Scientist: The target is nitrogen regulatory protein P-II from Leptonema illini: MKKIEAYIRPFKLEELKKELLALGVSELRFFPVQEWSEVHVQEFYRGTVFEVDFVTRTVLMLLVEDEAVERVIRVIQNLCSTGSRQESGEGDGRVLVIPVEREVRL
The starting binder is a nanobody, numbered sequentially along its chain: EVQLVESGGGLVQAGGSLGLSCSASGLDVDMGLMGWYRQAPGKQREFVARINIIGKKEYADTVKGRFTISRDNAKNTVYLQMNSLKPEDTAVYYCSSRQSATALYWGQGTLVTVSS

A model of the two together, with the target as the first chain:
Amino acid sequence: MKKIEAYIRPFKLEELKKELLALGVSELRFFPVQEWSEVHVQEFYRGTVFEVDFVTRTVLMLLVEDEAVERVIRVIQNLCSTGSRQESGEGDGRVLVIPVEREVRL
Amino acid sequence: EVQLVESGGGLVQAGGSLGLSCSASGLDVDMGLMGWYRQAPGKQREFVARINIIGKKEYADTVKGRFTISRDNAKNTVYLQMNSLKPEDTAVYYCSSRQSATALYWGQGTLVTVSS
Repeated sequence: MKKIEAYIRPFKLEELKKELLALGVSELRFFPVQEWSEVHVQEFYRGTVFEVDFVTRTVLMLLVEDEAVERVIRVIQNLCSTGSRQESGEGDGRVLVIPVEREVRL
Repeated sequence: EVQLVESGGGLVQAGGSLGLSCSASGLDVDMGLMGWYRQAPGKQREFVARINIIGKKEYADTVKGRFTISRDNAKNTVYLQMNSLKPEDTAVYYCSSRQSATALYWGQGTLVTVSS
């Protein structure tokens, strides 16, 4: 069993959630994170450029059997990847695949 | 072009077994929510079994313990093994595939008749 942690751009959450639910994946968890970096990114707001030292991501979490990992990653990549990395930032995010040694239901 | 083609239907005596197949073309069975539904004469189509992209299986209460859904990715085929068949299982059985929130496909159906 593996845990998938997908660090995605926050605006992608609703589409990814919708597609995973349509494919029968119903136990989804998510939370916002802010990723601090020494590399400052430029943001535009109402015609003004300013620099920030964090990037906001949404983490989507789910548990999958080993055989399903690559299929789920393909769904996430298809919806959340633009195929390029932003020059001044973290790009589209990342996916971690984490082994789960043991799950105990309460 | 997406096609789902069911096969394996036929006449079987109560208590018998029958295996259905759904061959897919134009899609990957392991990248979708694959399912079996059935429709008896004069009734609405009802859920029988489904298998999702993470391999989780669900069954209607009326078939639990008797029916098993599975898939063979190499053959791009989904199966429904039906054991301990009852006359109430008589229906046209349809294969379904949901490939996205907006993409849902159906097969033509295969008739299963269970005689007492």

Colleague: Every structure and binding outcome here is a computational prediction, not a measurement.

Scientist: The first trial makes G32H and L33F in the binder's CDR1. G32 grazes target L23, and L33 rests against target L23 and G24. Would the pair make binding worse or better?

Colleague: Much worse, by prediction. No reliable pose emerges. Two rings may crowd this close approach, though neither can be blamed individually.

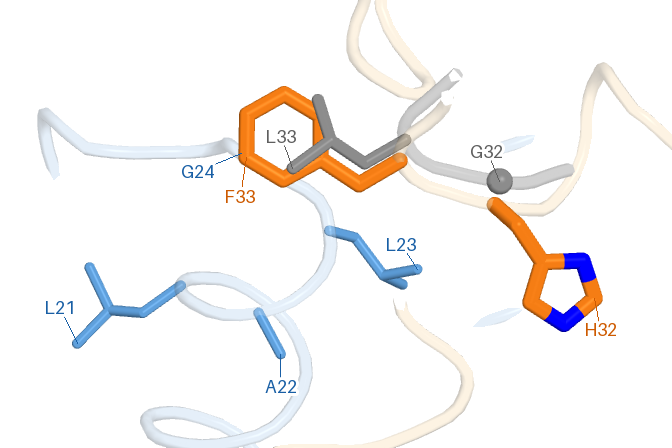
G32H and L33F near target L23 and G24, with old side chains gray, new ones orange and target residues blue. Dashes in these pictures mark polar contacts in a single prediction; the text counts only contacts that most of the models share.

Scientist: CDR1's D30 lies against target R71 and makes a backbone hydrogen bond to it. What does D30E do to complex formation?

Colleague: It is predicted to be favoured, so D30E enters the parent sequence. E30 still touches that arginine, without the hydrogen bond. Its longer acidic side chain may reach the positive charge more easily.

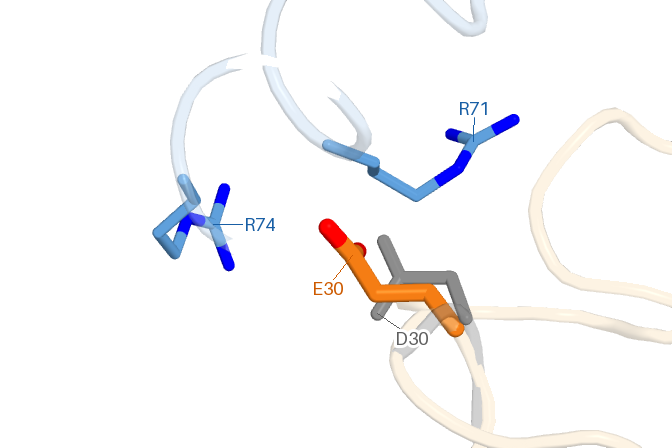
D30E beside target R71 and R74.

Scientist: Imagine the parent sequence with only I54L, in CDR2, where isoleucine touches target A68. How would affinity compare?

Colleague: Predicted affinity is higher, and the change stays. L54 contacts target V25, V64 and A68. Branching farther from the backbone probably suits this hydrophobic patch.

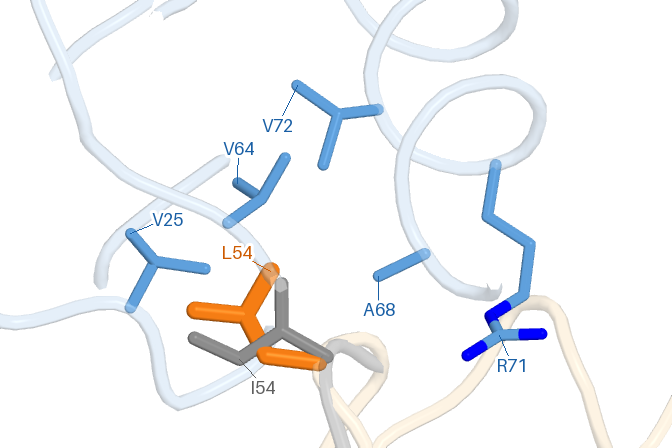
I54L among target V25, V64 and A68.

Scientist: CDR3's L104 has no lasting target contact. Does L104E make the binder less sticky?

Colleague: No, it is modelled as about equally sticky, and is not kept. The glutamate also makes no consistent contact, which probably explains the indifference.

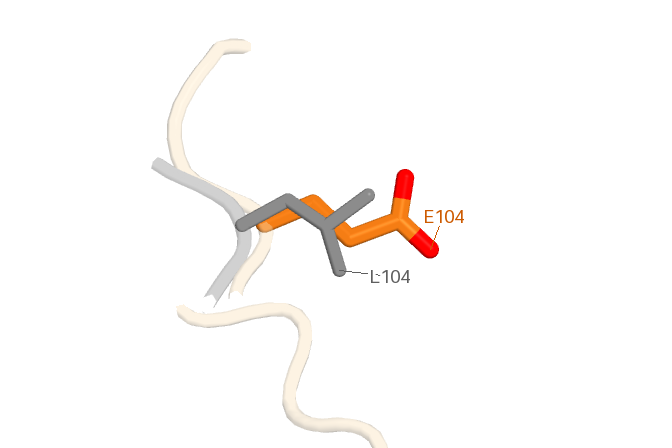
L104E, with no target residue near enough to show.

Scientist: S100, in CDR3, brushes target E19, A22 and L23. Would S100Y bind worse or better?

Colleague: Far worse, the predictions say. Tyrosine lies against target E19, N78 and L79 and hydrogen-bonds to the N78 backbone, while binder A101 loses target K18. Accommodating the ring may displace the loop.

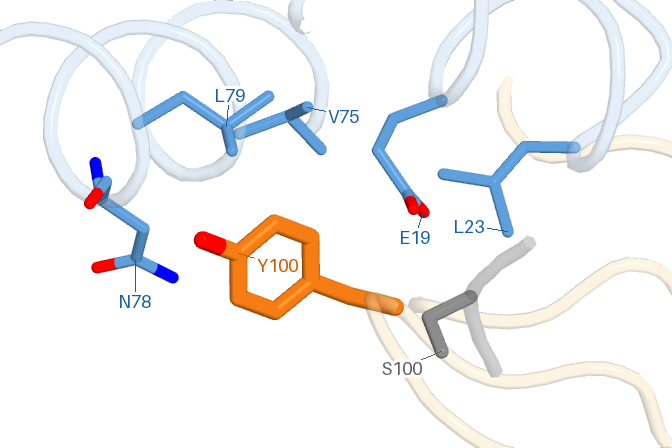
S100Y near target E19, N78 and L79.

Scientist: What do L54N and S100N together do to complex formation? The leucine covers target V25, V64 and A68, while the serine only skims the surface.

Colleague: It is predicted to be strongly disfavoured. N54 loses target V25 but hydrogen-bonds to the target's E65 backbone, N100 still only skims, and binder E30 regains its backbone bond to target R71. A polar amide on a hydrophobic patch is a plausible cost, but the changes are not separated.

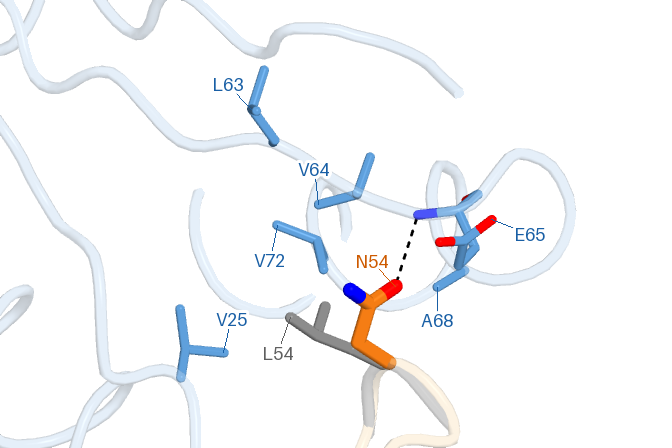
L54N near target V25, V64, E65 and A68.

Scientist: Suppose the only change is Q99Y, where CDR3's glutamine grazes target L23. How does affinity compare?

Colleague: Computed affinity is roughly unchanged, so Q99 stays. Tyrosine makes the same glancing contact, apparently burying little of its ring.

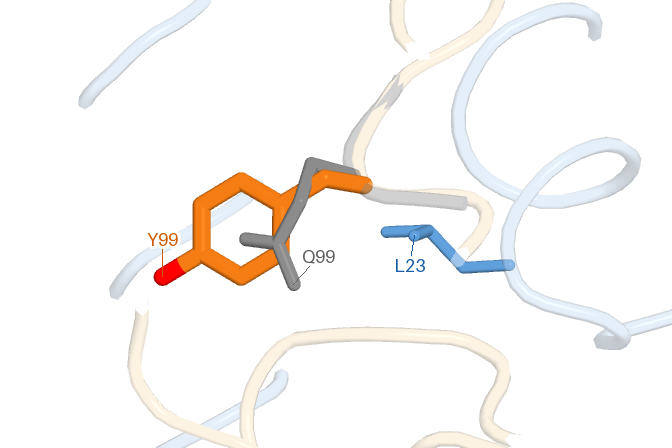
Q99Y beside target L23.

Scientist: With L54R replacing the leucine on target V25, V64 and A68, is the binder less sticky?

Colleague: Yes, it is predicted to be far less sticky, with no dependable pose. A long, charged side chain probably fits poorly among those nonpolar residues.

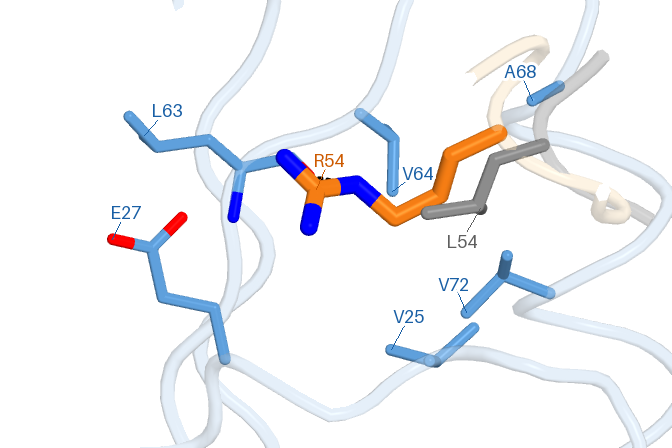
L54R near target V25, V64 and A68.

Scientist: Would S100M, replacing serine's light touch on target E19, A22 and L23, worsen or improve binding?

Colleague: Predicted binding worsens. Methionine reaches target V75, N78 and L79, and binder A101 again loses target K18. As with tyrosine, the added contacts may come at the expense of the loop's fit.

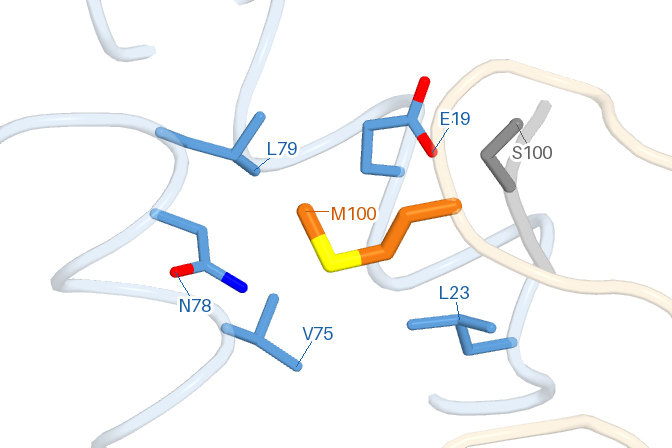
S100M near target V75, N78 and L79.

Scientist: CDR1's M31 leans on target R71 and R74. How does M31W affect complex formation?

Colleague: It is predicted to be heavily disfavoured. Tryptophan touches the same arginines, so the contacts do not explain the loss.

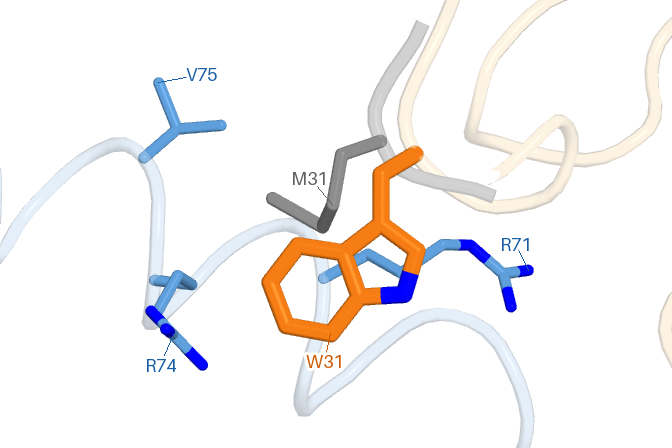
M31W beside target R71 and R74.

Scientist: Picture L54K with S100V, replacing the leucine on the hydrophobic patch and the serine skimming target E19, A22 and L23. How would affinity compare?

Colleague: Expected affinity is much lower, and no pose is trustworthy. Lysine may share arginine's problem at 54, although valine could also contribute.

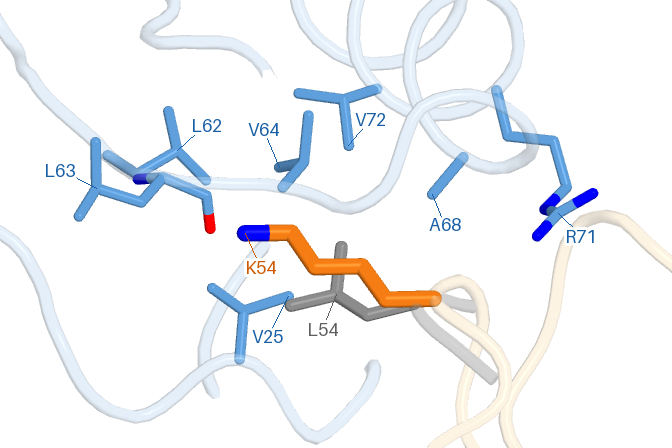
L54K laid onto the earlier design's pose, near target V25, V64 and A68.

Scientist: Neither D28 in CDR1 nor K57 in CDR2 keeps a target contact. Do D28L and K57T make the binder less sticky?

Colleague: No, predicted stickiness is about the same, and the pair is dropped. L28 only grazes target R74 and T57 has no stable contact, so both seem peripheral.

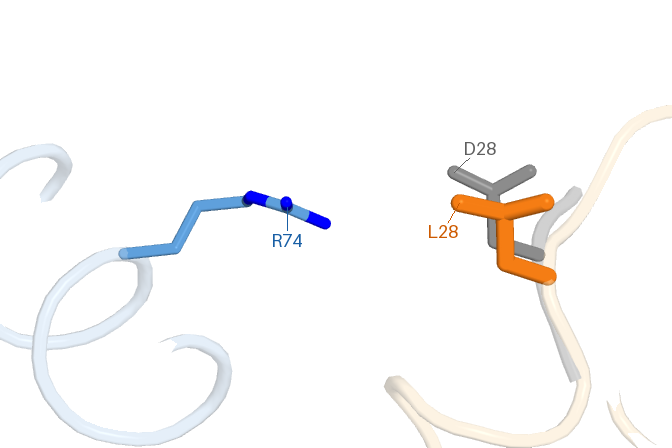
D28L near target R74.

Scientist: CDR2's I53 sits against target L23 and makes a backbone hydrogen bond to target R71. Is I53Y worse or better?

Colleague: Predicted binding is far worse, without a credible pose. The space that takes isoleucine may be too tight for tyrosine.

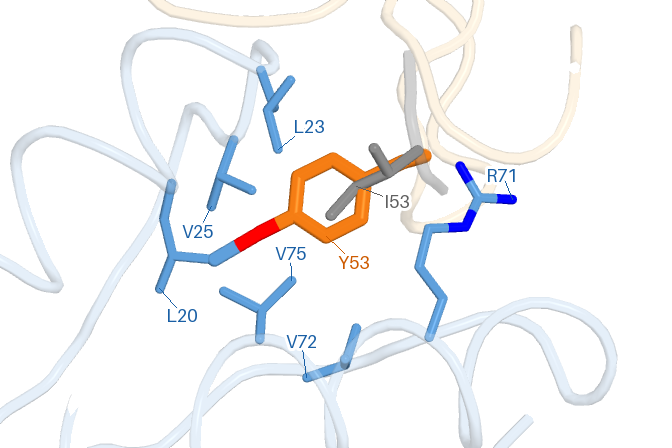
I53Y among target L23, V25 and R71.

Scientist: What do D28L and M34E do to complex formation? Neither original CDR1 residue consistently touches the target.

Colleague: It is predicted to be favoured, and both join the parent sequence. Neither new residue holds a contact, but binder L54 gains target L62 and a backbone-to-backbone hydrogen bond with target E65. Binder M31 trades packing against target R71 and R74 for a backbone bond to that R71, while binder I53 loses its own. This suggests an indirect adjustment of the loops, which cannot be credited to either change alone.

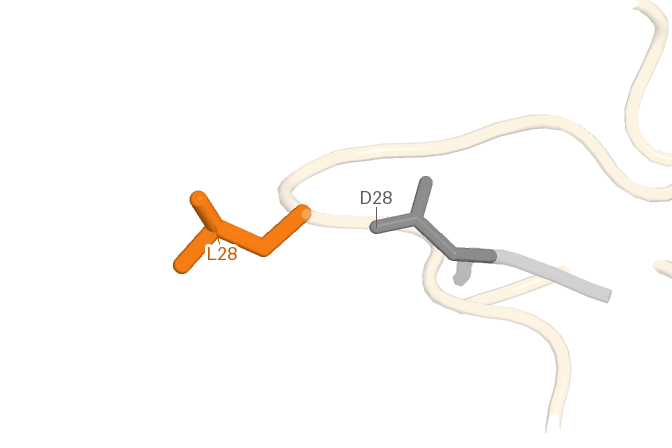
D28L with the old binder laid onto the new pose and no target residue near enough to show.

Scientist: Imagine S100Y in this parent sequence, where serine brushes target E19 and L23. How does affinity compare?

Colleague: Modelled affinity is much lower. Tyrosine meets target N78 and L79, and binder M31 and I53 revert to their earlier contacts. Binder E30 loses a salt bridge to target R71, and L54 loses target L62. Bulk here seems to disturb the other loops too.

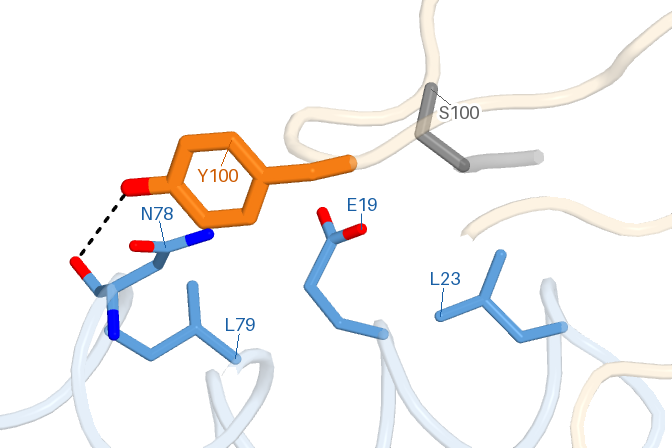
S100Y near target L23, N78 and L79.

Scientist: CDR3's R98 rests on target A22. Is the R98Y variant less sticky?

Colleague: No, it is predicted to be about as sticky, and R98 remains. Tyrosine only brushes target A22 and L23, suggesting that arginine's charge and packing are not crucial.

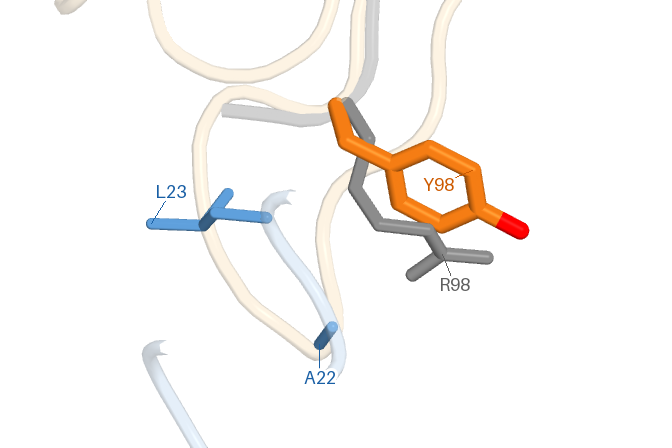
R98Y beside target A22 and L23.

Scientist: A101, in CDR3, makes a backbone hydrogen bond to target E19. Would A101Y bind worse or better?

Colleague: Worse, by prediction. Tyrosine keeps that bond and adds packing against target K18, so the contacts leave the decline unexplained.

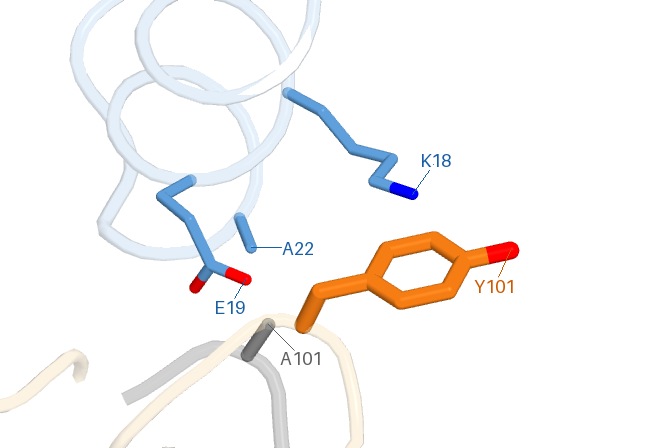
A101Y near target K18 and E19.

Scientist: Which design comes out best overall?

Colleague: The one carrying D28L, D30E, M34E and I54L, predicted to bind far better than the start, with a confidently modelled interface: EVQLVESGGGLVQAGGSLGLSCSASGLLVEMGLEGWYRQAPGKQREFVARINILGKKEYADTVKGRFTISRDNAKNTVYLQMNSLKPEDTAVYYCSSRQSATALYWGQGTLVTVSS

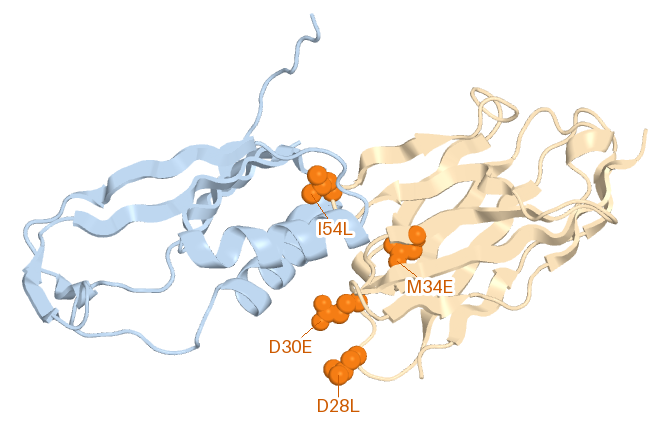
The final complex, with the target pale blue, the binder pale orange and changed side chains as orange spheres.

Scientist: What does this target want from a binder?

Colleague: The predictions favour medium-sized aliphatic side chains at the centre: binder L33 on target L23 and G24, I53 on target L23 and R71, and L54 on target V25, L62 and V64. Hydrogen bonds to the target's backbone surround them, from binder N52 to G24, I53 to L23, L54 to E65 and framework N73 to E67. Alongside, they favour glutamate at binder position 30, pairing with target R71 and R74, methionine over tryptophan at 31, and small residues at 100 and 101. Binder L28 and E34 are favoured together, apparently indirectly.

They argue against charged or polar replacements at 54 and large aromatics at 31, 53, 100 or 101, even where a bigger side chain touches more of the target.